# A nanobody against a Flavobacteriales D-alanyl-D-alanine carboxypeptidase

Target sequence: MRVCAIIFFFIITTLGHSQYTKEELLGRFDPETHSDFVRIKTEYANHPNHYLRKEVAEAFYKMAQAAQRDGITLTIVSSTRNYARQKTIWENKYHKFAGTPFDRVHRILQYSSMPGTSRHHWGTDFDLNSVDPEYFNTPAGQRVYKWLRENAWKYGFFQPYTSFDDTRSSGYFEEKWHWSYKPLADLFLWAYRLMVSYDDIYGFSGAEIAKSLNVIDNYVLSILPEER

Starting nanobody (VHH) sequence: QVQLQESGGGLVQAGGSLRLSCAASGTISSNSKMGWYRQAPGKEREFVATIYRGGRAIYADSVKGRFTISRDNAKNTVYLQMNSLKPEDTAVYYCAVIAPPRSRFQDVIYYWGQGTQVTVSS

Modelled complex:
């Protein structure tokens, strides 16, 4: 009983410190200097400054090598984004739109995340090949997406933002480019549900609208249901 | 190309109800949403409600608890049940199909109906 309690406490403390801190869930860190992150090898990326958690990078390399053997090239075009990077993206979009704060926020949320609410904060998620939907309507993009749907699960990856159907009922439009390392991402999602509230969503234009749109429930938590 | 036709508008006394319908012709992508917007005289068009293919709905705060959006995917039709109507609900109501942008750096694509007038008398 004493040994089990010591081991349990040690595991919880370690996980809570490195993986489940509220600041890491919200993206309030620098992936370049974080000990759990690594720079992605340039042969797998569109530029040299991509970072992922070590376990995610290793799984991705295995998937990318398997894809290459099947004639499919997987290239990371977006990876970990911290709070400051996501805020810059958000503010640029917010200030381009006219209308009420509600109208602006609702338009942006259909395809972009509020700072502190992106899965890209966790170091478990990346975008592959192109973030333009029209790429995936080309023959090449269709082959890439088909390969990912059929094979990514073998390497621990899934698509969180599938098409709207009976299995996903809300959230962002479909993102065929966005893939997530389930073994870690599910732990971060669980921790987010427990530790983050609307009091943590502030400091950017339109943040006051987050509760009105149920951003946590409808965008952060609303992903493809667990596979049965 | 999507074409939208609204119906069900009219004159109603405060506290009354109306049900709007919007039929879409053409093919609607499974990755599109349907919704309602409204525009009062001298004001900008404002969001009322959207509904996802799976039935999840998002409402403007001003209509929560009074309005209910629903859809019939087989008929490509969206409905807006408006209860407890107030004079401030008076507007032209527009049906919309909201499609994903062609690039993530661009806005979403809206397809609009012609609108139907709702007038709520005091």
């Amino acid at each position: 009983m004493r040994v089990c309690a010591i081991i349990f406490f040690f595991i919880i403390t370690t996980l809570g410190h490195s993986q489940y801190t509220k600041e890491e869930l919200l993206g309030r860190f620098d992936p370049e200097t974080h000990s759990d992150f690594v720079r992605i090898k340039t042969e797998y990326a569109n530029h040299p400054n991509h970072y992922l958690r070590k376990e995610v990078a290793e799984a991705f390399y295995k998937m990318a090598q398997a894809a290459q053997r099947d004639g499919i090239t997987l290239t990371i075009v977006s990876s970990t984004r911290n709070y400051a990077r996501q805020k810059t993206i958000w503010e640029n979009k917010y200030h381009k739109f006219a209308g009420t704060p509600f109208d602006r926020v609702h338009r942006i949320l259909q395809y972009s995340s509020m700072p502190g609410t992106s899965r890209h904060h966790w170091g478990t998620d990346f975008d592959l090949n192109s973030v333009d939907p029209e790429y995936f309507n080309t023959p090449a993009g269709q082959r890439v997406y088909k390969w990912l749907r059929e094979n990514a699960w073998k390497y621990g990856f899934f698509q969180p933002y599938t098409s709207f159907d009976d299995t996903r009922s809300s959230g962002y439009f479909e993102e065929k480019w966005h893939w997530s390392y389930k073994p870690l991402a599910d732990l971060f999602l669980w921790a987010y549900r427990l530790m983050v509230s609307y009091d943590d969503i502030y400091g950017f234009s339109g943040a006051e609208i987050a509760k009105s749109l149920n951003v946590i429930d409808n965008y952060v938590l609303s992903i493809l249901p667990e596979e049965r | 190309q999507v074409q939208l036709q609204e119906s069900g508008g009219g004159l109603v006394q405060a506290g009354g109800s109306l049900r709007l319908s919007c039929a879409a012709s053409g093919t609607i992508s499974s990755n599109s949403k349907m919704g309602w917007y409204r525009q009062a005289p001298g004001k900008e068009r404002e969001f009322v409600a959207t509904i996802y293919r799976g039935g999840r709905a998002i409402y403007a705060d001003s209509v929560k608890g009074r309005f209910t959006i629903s859809r019939d995917n087989a008929k490509n039709t969206v409905y807006l049940q408006m209860n407890s109507l107030k004079p401030e609900d008076t507007a032209v109501y527009y049906c919309a199909v909201i499609a994903p942008p062609r690039s993530r750096f661009q806005d979403v694509i809206y397809y609009w109906g012609q609108g139907t007038q709702v007038t709520v008398s005091s």

The site on the carboxypeptidase combines a helical stretch, bearing Phe102, His106, Arg107, Gln110 and Tyr111, with a loop running from Ser163 to Glu174. The nanobody's CDR1 and CDR2 lie mainly against this loop, while CDR3 reaches the helical stretch and the region around the target's Glu134. Residues are numbered sequentially along each chain, without an antibody numbering scheme.

All structures and binding effects here come from computation, not measurement. Each mutant is built on the current lead, initially the starting nanobody, and is compared with it.

## The flanks of CDR2 and the base of CDR3

Thr50Ile alters a CDR2 residue that only grazes the target's His106. Upon this mutation, the complex is predicted to form about as readily, and the lead is unchanged. Isoleucine packs against His106, while the binder's Asn31 trades its hold on the target's Glu174 for hydrogen bonds to Ser163 and Phe164. The added packing apparently counts for little.

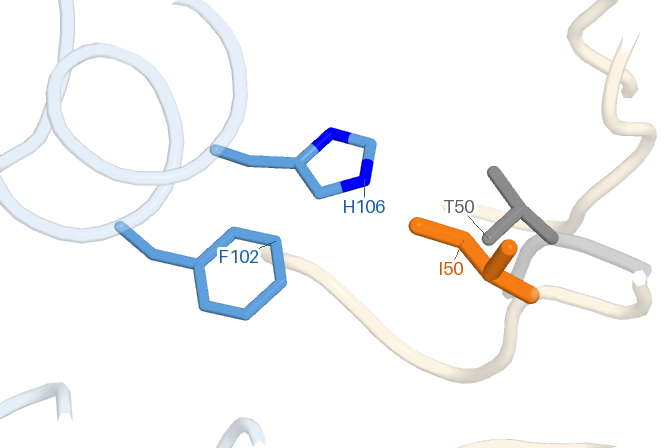
Thr50Ile beside the target's Phe102 and His106, with the old side chain in gray, the new one in orange and target residues in blue. Throughout, dashed lines are the polar contacts of just the one model drawn; the description keeps to bonds found in a majority of the models.

Ile98Lys replaces a CDR3 residue in slight contact with the target's Gln110 and Phe173. It is expected to weaken binding greatly and is dropped. No reliable pose emerges, but a charge may be hard to accommodate where a branched hydrocarbon helps support the loop.

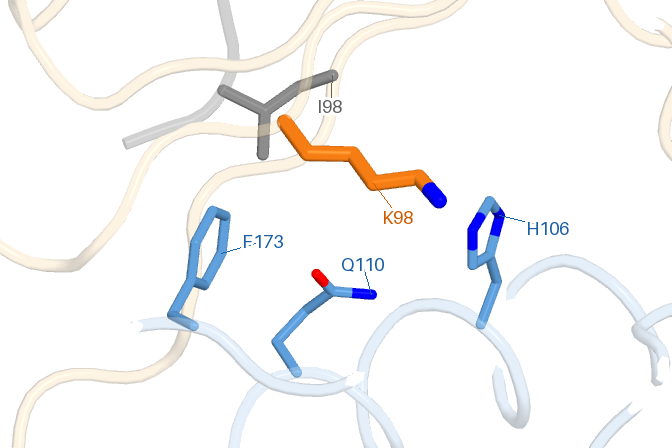
Ile98Lys with the target's His106, Gln110 and Phe173.

Tyr59Gln removes a CDR2 ring that brushes the target's Phe102. What it produces is weaker predicted binding, so tyrosine stays. The mutant cannot be placed with confidence, and so slight a contact hardly explains the loss. The ring may serve the nanobody's own structure.

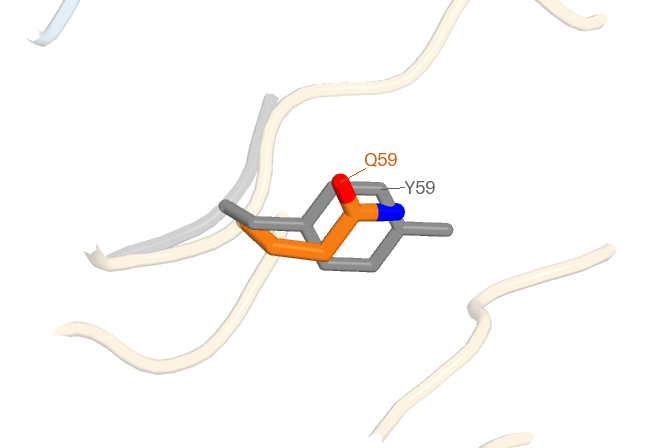
Tyr59Gln laid onto the earlier design's pose, with no target residue close enough to draw.

## CDR3 and the tip of CDR2

The binder is next changed by Gly54Tyr and Arg102Ile. Gly54 scarcely meets the target's Asp165, whereas Arg102 forms a salt bridge with its Glu134. What follows for predicted binding is severe impairment, and both are discarded. With no dependable pose, the cause stays open: a bulky ring in the CDR2 turn and a hydrophobic group near an acid are both plausible.

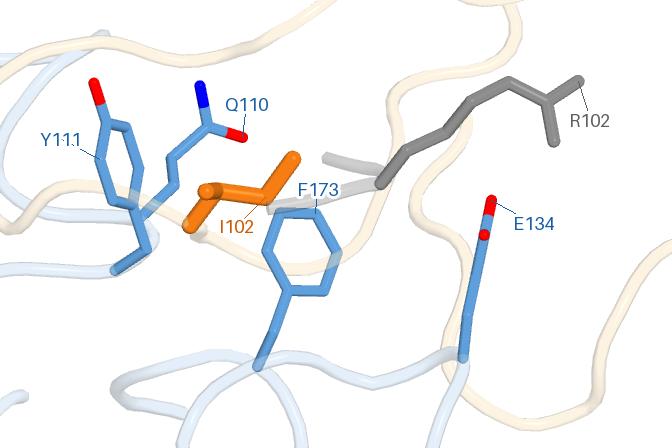
Arg102Ile laid onto the earlier design's pose, with the target's Gln110, Tyr111, Glu134 and Phe173.

Arg104Pro alters a CDR3 residue that packs on the target's Val131, makes a backbone hydrogen bond to Lys93 and sits near the like charge of Arg81. Upon this mutation, the modelled complex forms less readily, and arginine is kept. The pose is uncertain. Proline removes the repulsion, but it restricts the backbone and lacks an amide hydrogen, which may cost more.

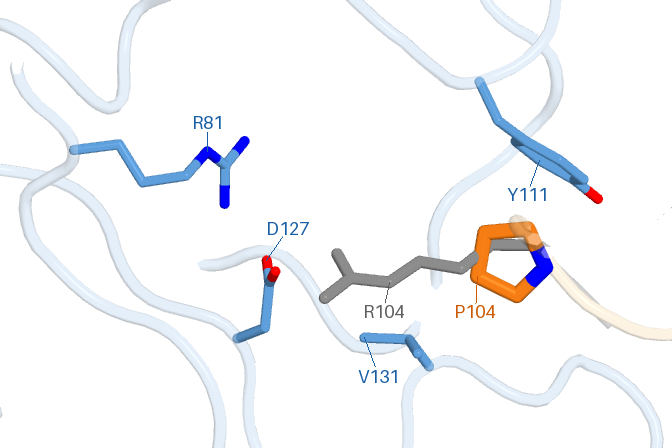
Arg104Pro with the target's Arg81, Tyr111, Asp127 and Val131.

Arg56Lys and Arg102Ser come together. Arg56 packs on the target's Ser169 and Ser170 and hydrogen-bonds to Asn218, while Arg102 pairs with Glu134. The mutations are expected to improve binding, and this mutant becomes the current lead. Lys56 keeps the Ser170 and Asn218 contacts, and Ser102 only skims the target's Asp132, Pro133 and Glu134. The salt bridge thus seems dispensable, though this mutant cannot assign the gain to either mutation.

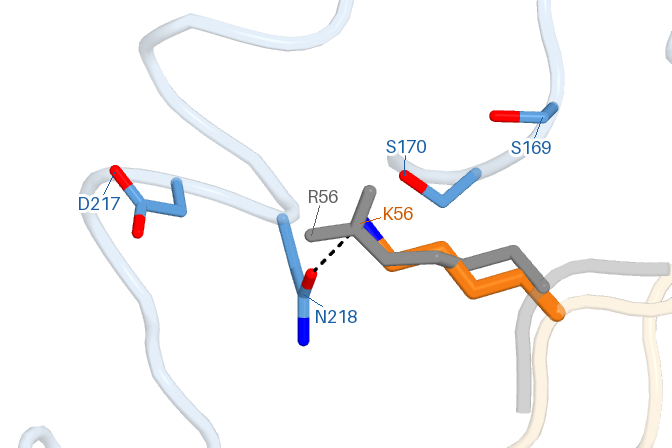
Arg56Lys with the target's Ser169, Ser170, Asp217 and Asn218.

## CDR1 and its neighbours

Ser30Arg and Ser102Lys replace two serines in marginal contact, the first with the target's Phe164 and the second with Asp132 through Glu134. What they produce is essentially unaltered predicted binding, and neither is retained. Arg30 forms a salt bridge with the target's Asp165, while Lys102 remains barely in contact. An exposed ion pair may do little more than repay the water it displaces, or the mutations may offset each other.

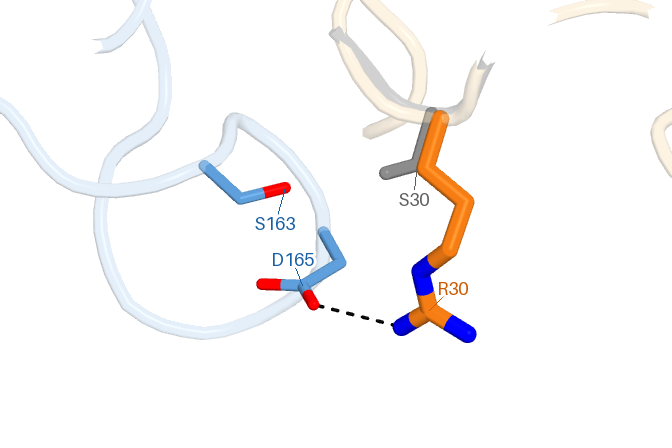
Ser30Arg with the target's Ser163 and Asp165.

The binder is changed by Lys33Leu, at a CDR1 residue that hydrogen-bonds to the target's Gln110 and packs on Gln110, Phe164 and Phe173. What follows for predicted binding is a large enhancement, making this the current lead. Leucine retains only the packing on Phe173, and elsewhere the binder's Asp61 gains a hydrogen bond to the target's Ser212. Enclosing lysine's charge probably costs more than its hydrogen bond returns, whereas a compact hydrocarbon suits the aromatic surface.

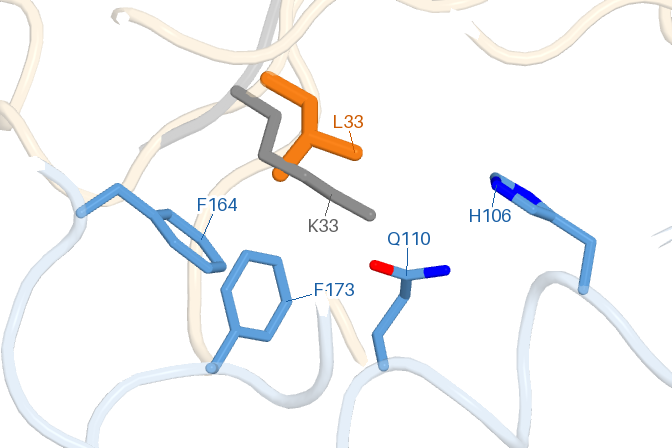
Lys33Leu with the target's His106, Gln110, Phe164 and Phe173.

Thr50Asn returns to the threonine that grazes the target's His106. Upon this mutation, the complex is predicted to form less readily, and threonine remains. Asparagine packs on His106 and CDR3 gains backbone hydrogen bonds, but the binder's Asn31 loses contacts with the target's Ser163 and Phe164. Since isoleucine is tolerated, the position may prefer a β-branched side chain to a polar amide.

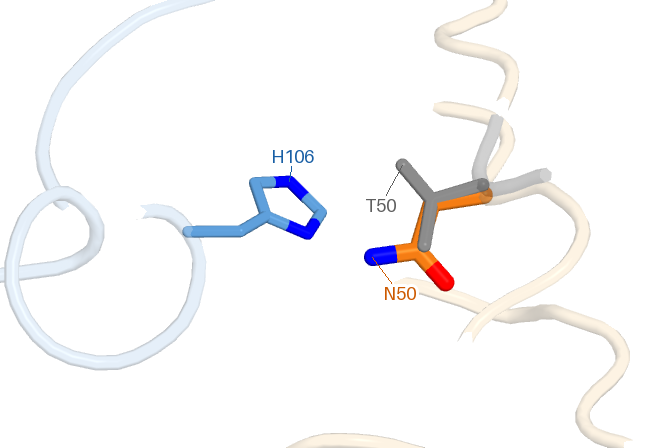
Thr50Asn beside the target's His106.

## The binder's loops around the target's Pro133 and Phe173

Pro101Lys alters a CDR3 residue that, in the current lead, just reaches the target's Pro133. It is expected to improve binding and is carried forward. Lysine itself only brushes the target's Asp132 and Pro133, while the binder's Asn31 shifts from Ser163 and Phe164 to pack on Phe173 and Glu174. Direct contacts do not explain the gain. A freer backbone or attraction to nearby acidic residues might contribute.

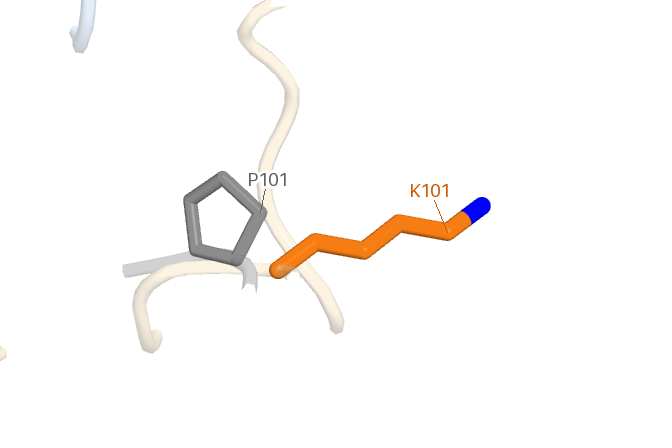
Pro101Lys, with no target residue close enough to draw.

Gly54Ala adds a methyl group where CDR2 has no steady contact with the target. What it produces is about the same computed binding, so the lead keeps glycine. Alanine packs on the target's Ser169. The turn seems to have room for a small side chain without profiting from it.

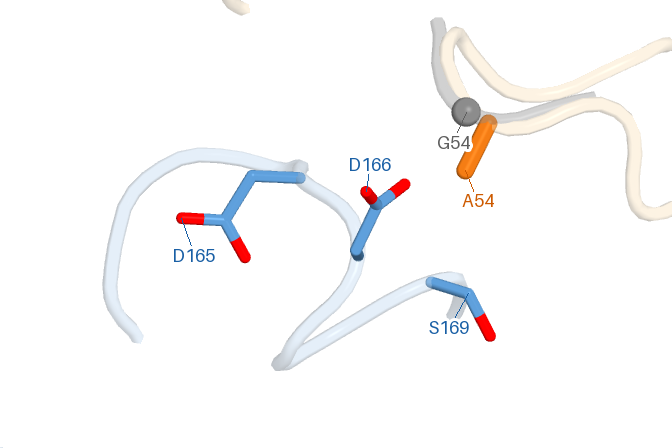
Gly54Ala with the target's Asp165, Asp166 and Ser169.

The binder is changed by Asn31Arg and Lys101Asn. Asn31 packs on the target's Phe173 and Glu174 and hydrogen-bonds to the Glu174 backbone, while Lys101 lightly touches Asp132 and Pro133. What follows is a large predicted impairment, and the pair is rejected. Arg31 gains a salt bridge with Glu174 but loses the backbone bond and the Phe173 packing, and Asn101 makes no steady contact. The binder's Arg104 also ends up near the target's positive Lys96 and Arg107. These changes may outweigh the new ion pair, but neither mutation can be blamed alone.

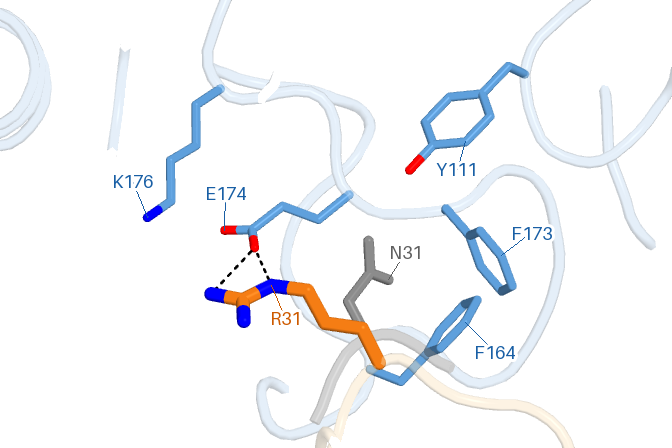
Asn31Arg with the target's Tyr111, Phe164, Phe173, Glu174 and Lys176.

## Along the target's Phe164 loop

Tyr52Arg replaces a CDR2 ring that packs on the target's Phe164, Ser169 and Ser170 and hydrogen-bonds to the Gly171 backbone. Upon this mutation, the modelled complex forms less readily, and tyrosine is kept. Arginine preserves all but the Ser169 contact, which suggests that a flexible, charged chain is a poor substitute for a flat, neutral ring here.

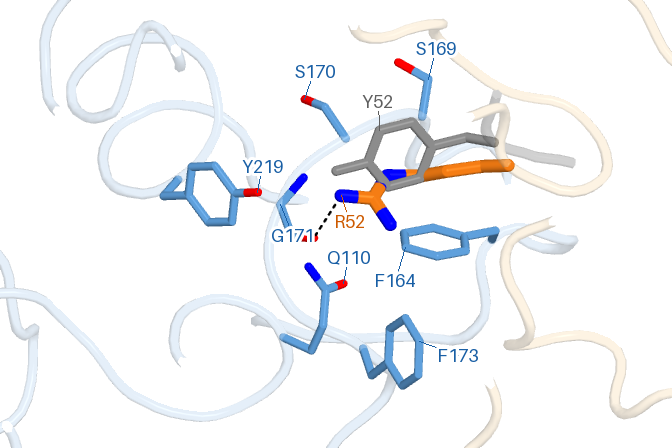
Tyr52Arg with the target's Phe164, Ser169, Ser170, Gly171 and Phe173 among the surrounding residues.

Ser32Gly trims a CDR1 residue at the fringe of the target's Phe164 and Phe173. It is expected to leave binding much as it is, and the lead stands. Glycine still skims Phe173, and the binder's Asn31 rearranges its contacts. The serine side chain appears to contribute little.

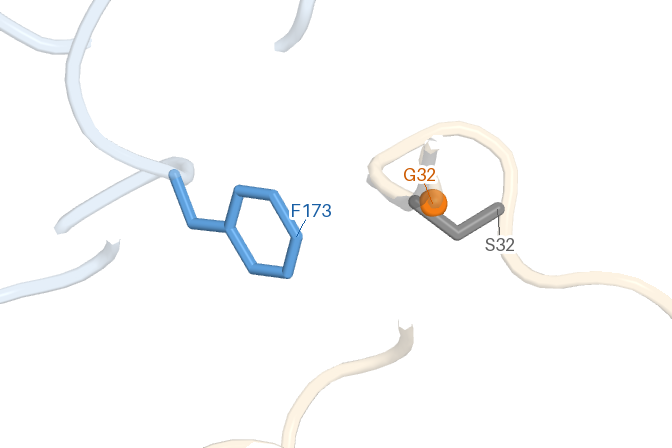
Ser32Gly beside the target's Phe173.

Lys56Arg restores the original residue where lysine packs on the target's Ser170 and hydrogen-bonds to Asn218. What it produces is no appreciable change in predicted binding, so lysine stays. Arginine keeps both contacts and adds a hydrogen bond to Ser170. Either base seems to serve, which points to Arg102Ser as the likelier source of the earlier joint gain, although the background now differs.

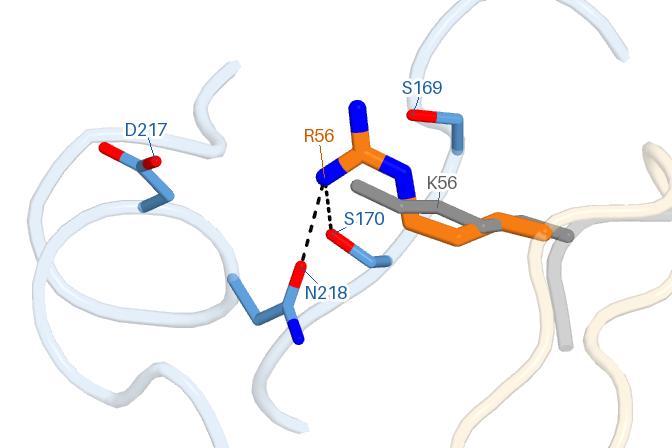
Lys56Arg with the target's Ser169, Ser170, Asp217 and Asn218.

The binder is changed by Leu33Met and Tyr52Arg. Leu33 rests on the target's Phe173, and Tyr52 lies against Phe164 and Ser169 through Gly171. What follows for computed binding is severe impairment, and neither is adopted. Met33 extends to the target's His106 and Gln110, while Arg52 hydrogen-bonds to Gln110 and loses its packing on both serines. The loss exceeds that for Tyr52Arg alone, so methionine appears to add a cost in this setting, perhaps because both long chains crowd toward Gln110.

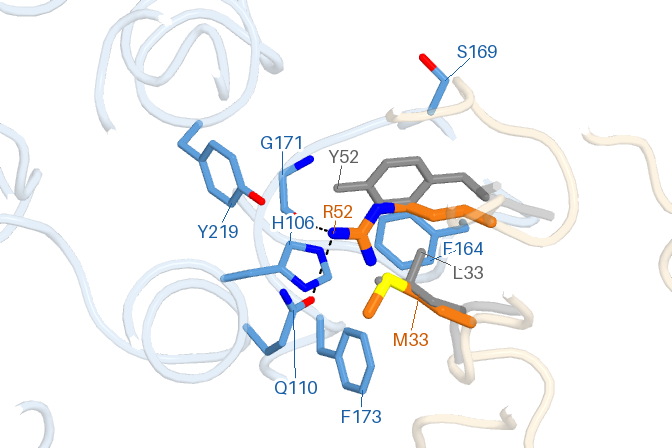
Leu33Met and Tyr52Arg with the target's His106, Gln110, Phe164 and Phe173 among the surrounding residues.

## CDR3 at the target's Arg107

Tyr110Leu replaces a binder ring that packs on the target's Arg107. Upon this mutation, the complex is predicted to form less readily, and tyrosine is retained. Leucine has no steady contact, and the binder's Val108 moves from the target's Tyr111 to Arg107. An aromatic face probably offers arginine a cation–π interaction that leucine cannot.

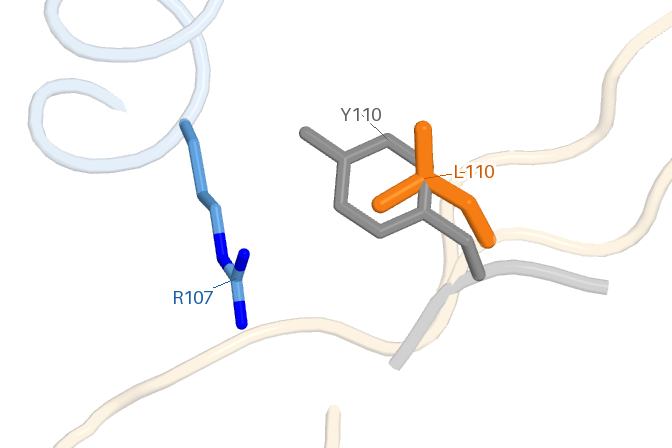
Tyr110Leu beside the target's Arg107.

## What the target wants from a binder

The best design carries Lys33Leu, Arg56Lys, Pro101Lys and Arg102Ser. It has a confidently modelled interface and is predicted to bind far better than the starting nanobody.

Its sequence is: QVQLQESGGGLVQAGGSLRLSCAASGTISSNSLMGWYRQAPGKEREFVATIYRGGKAIYADSVKGRFTISRDNAKNTVYLQMNSLKPEDTAVYYCAVIAPKSSRFQDVIYYWGQGTQVTVSS

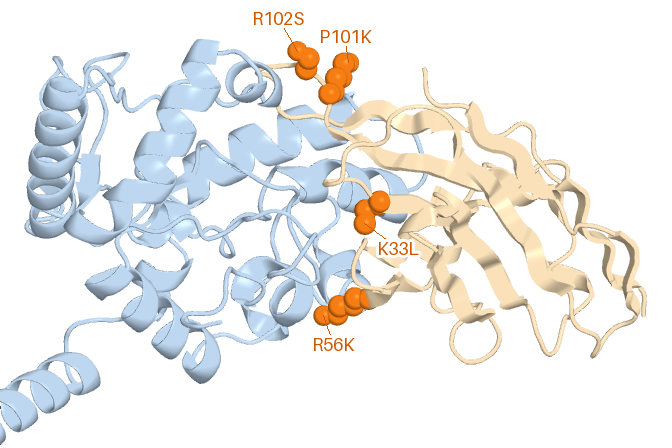
The whole final complex, with the target in pale blue, the binder in pale orange and side chains that differ from the start as orange spheres.

The predictions favor uncharged packing around the target's Phe173, supplied by the binder's Asn31, Leu33, Pro100 and Val108, with a compact hydrophobic residue at position 33 mattering most among the gains. They favor aromatic rings at binder positions 52 and 110, against the target's Phe164 loop and Arg107 respectively. Position 56 accepts either lysine or arginine to reach the target's Asn218. In CDR3, lysine is preferred to proline at 101, and serine suits 102, where it hydrogen-bonds to the target's Asp132 in the final model. The binder's Arg53 and Asp107 form salt bridges with the target's Asp165 and Arg107, though their worth is untested.

The predictions disfavor lysine at binder positions 33 and 98, arginine at 52, asparagine at 50, proline at 104, and giving up Tyr59 or Tyr110. Neither mutant that adds a salt bridge improves predicted binding, so on this surface a well-matched side chain appears more valuable than an extra contact.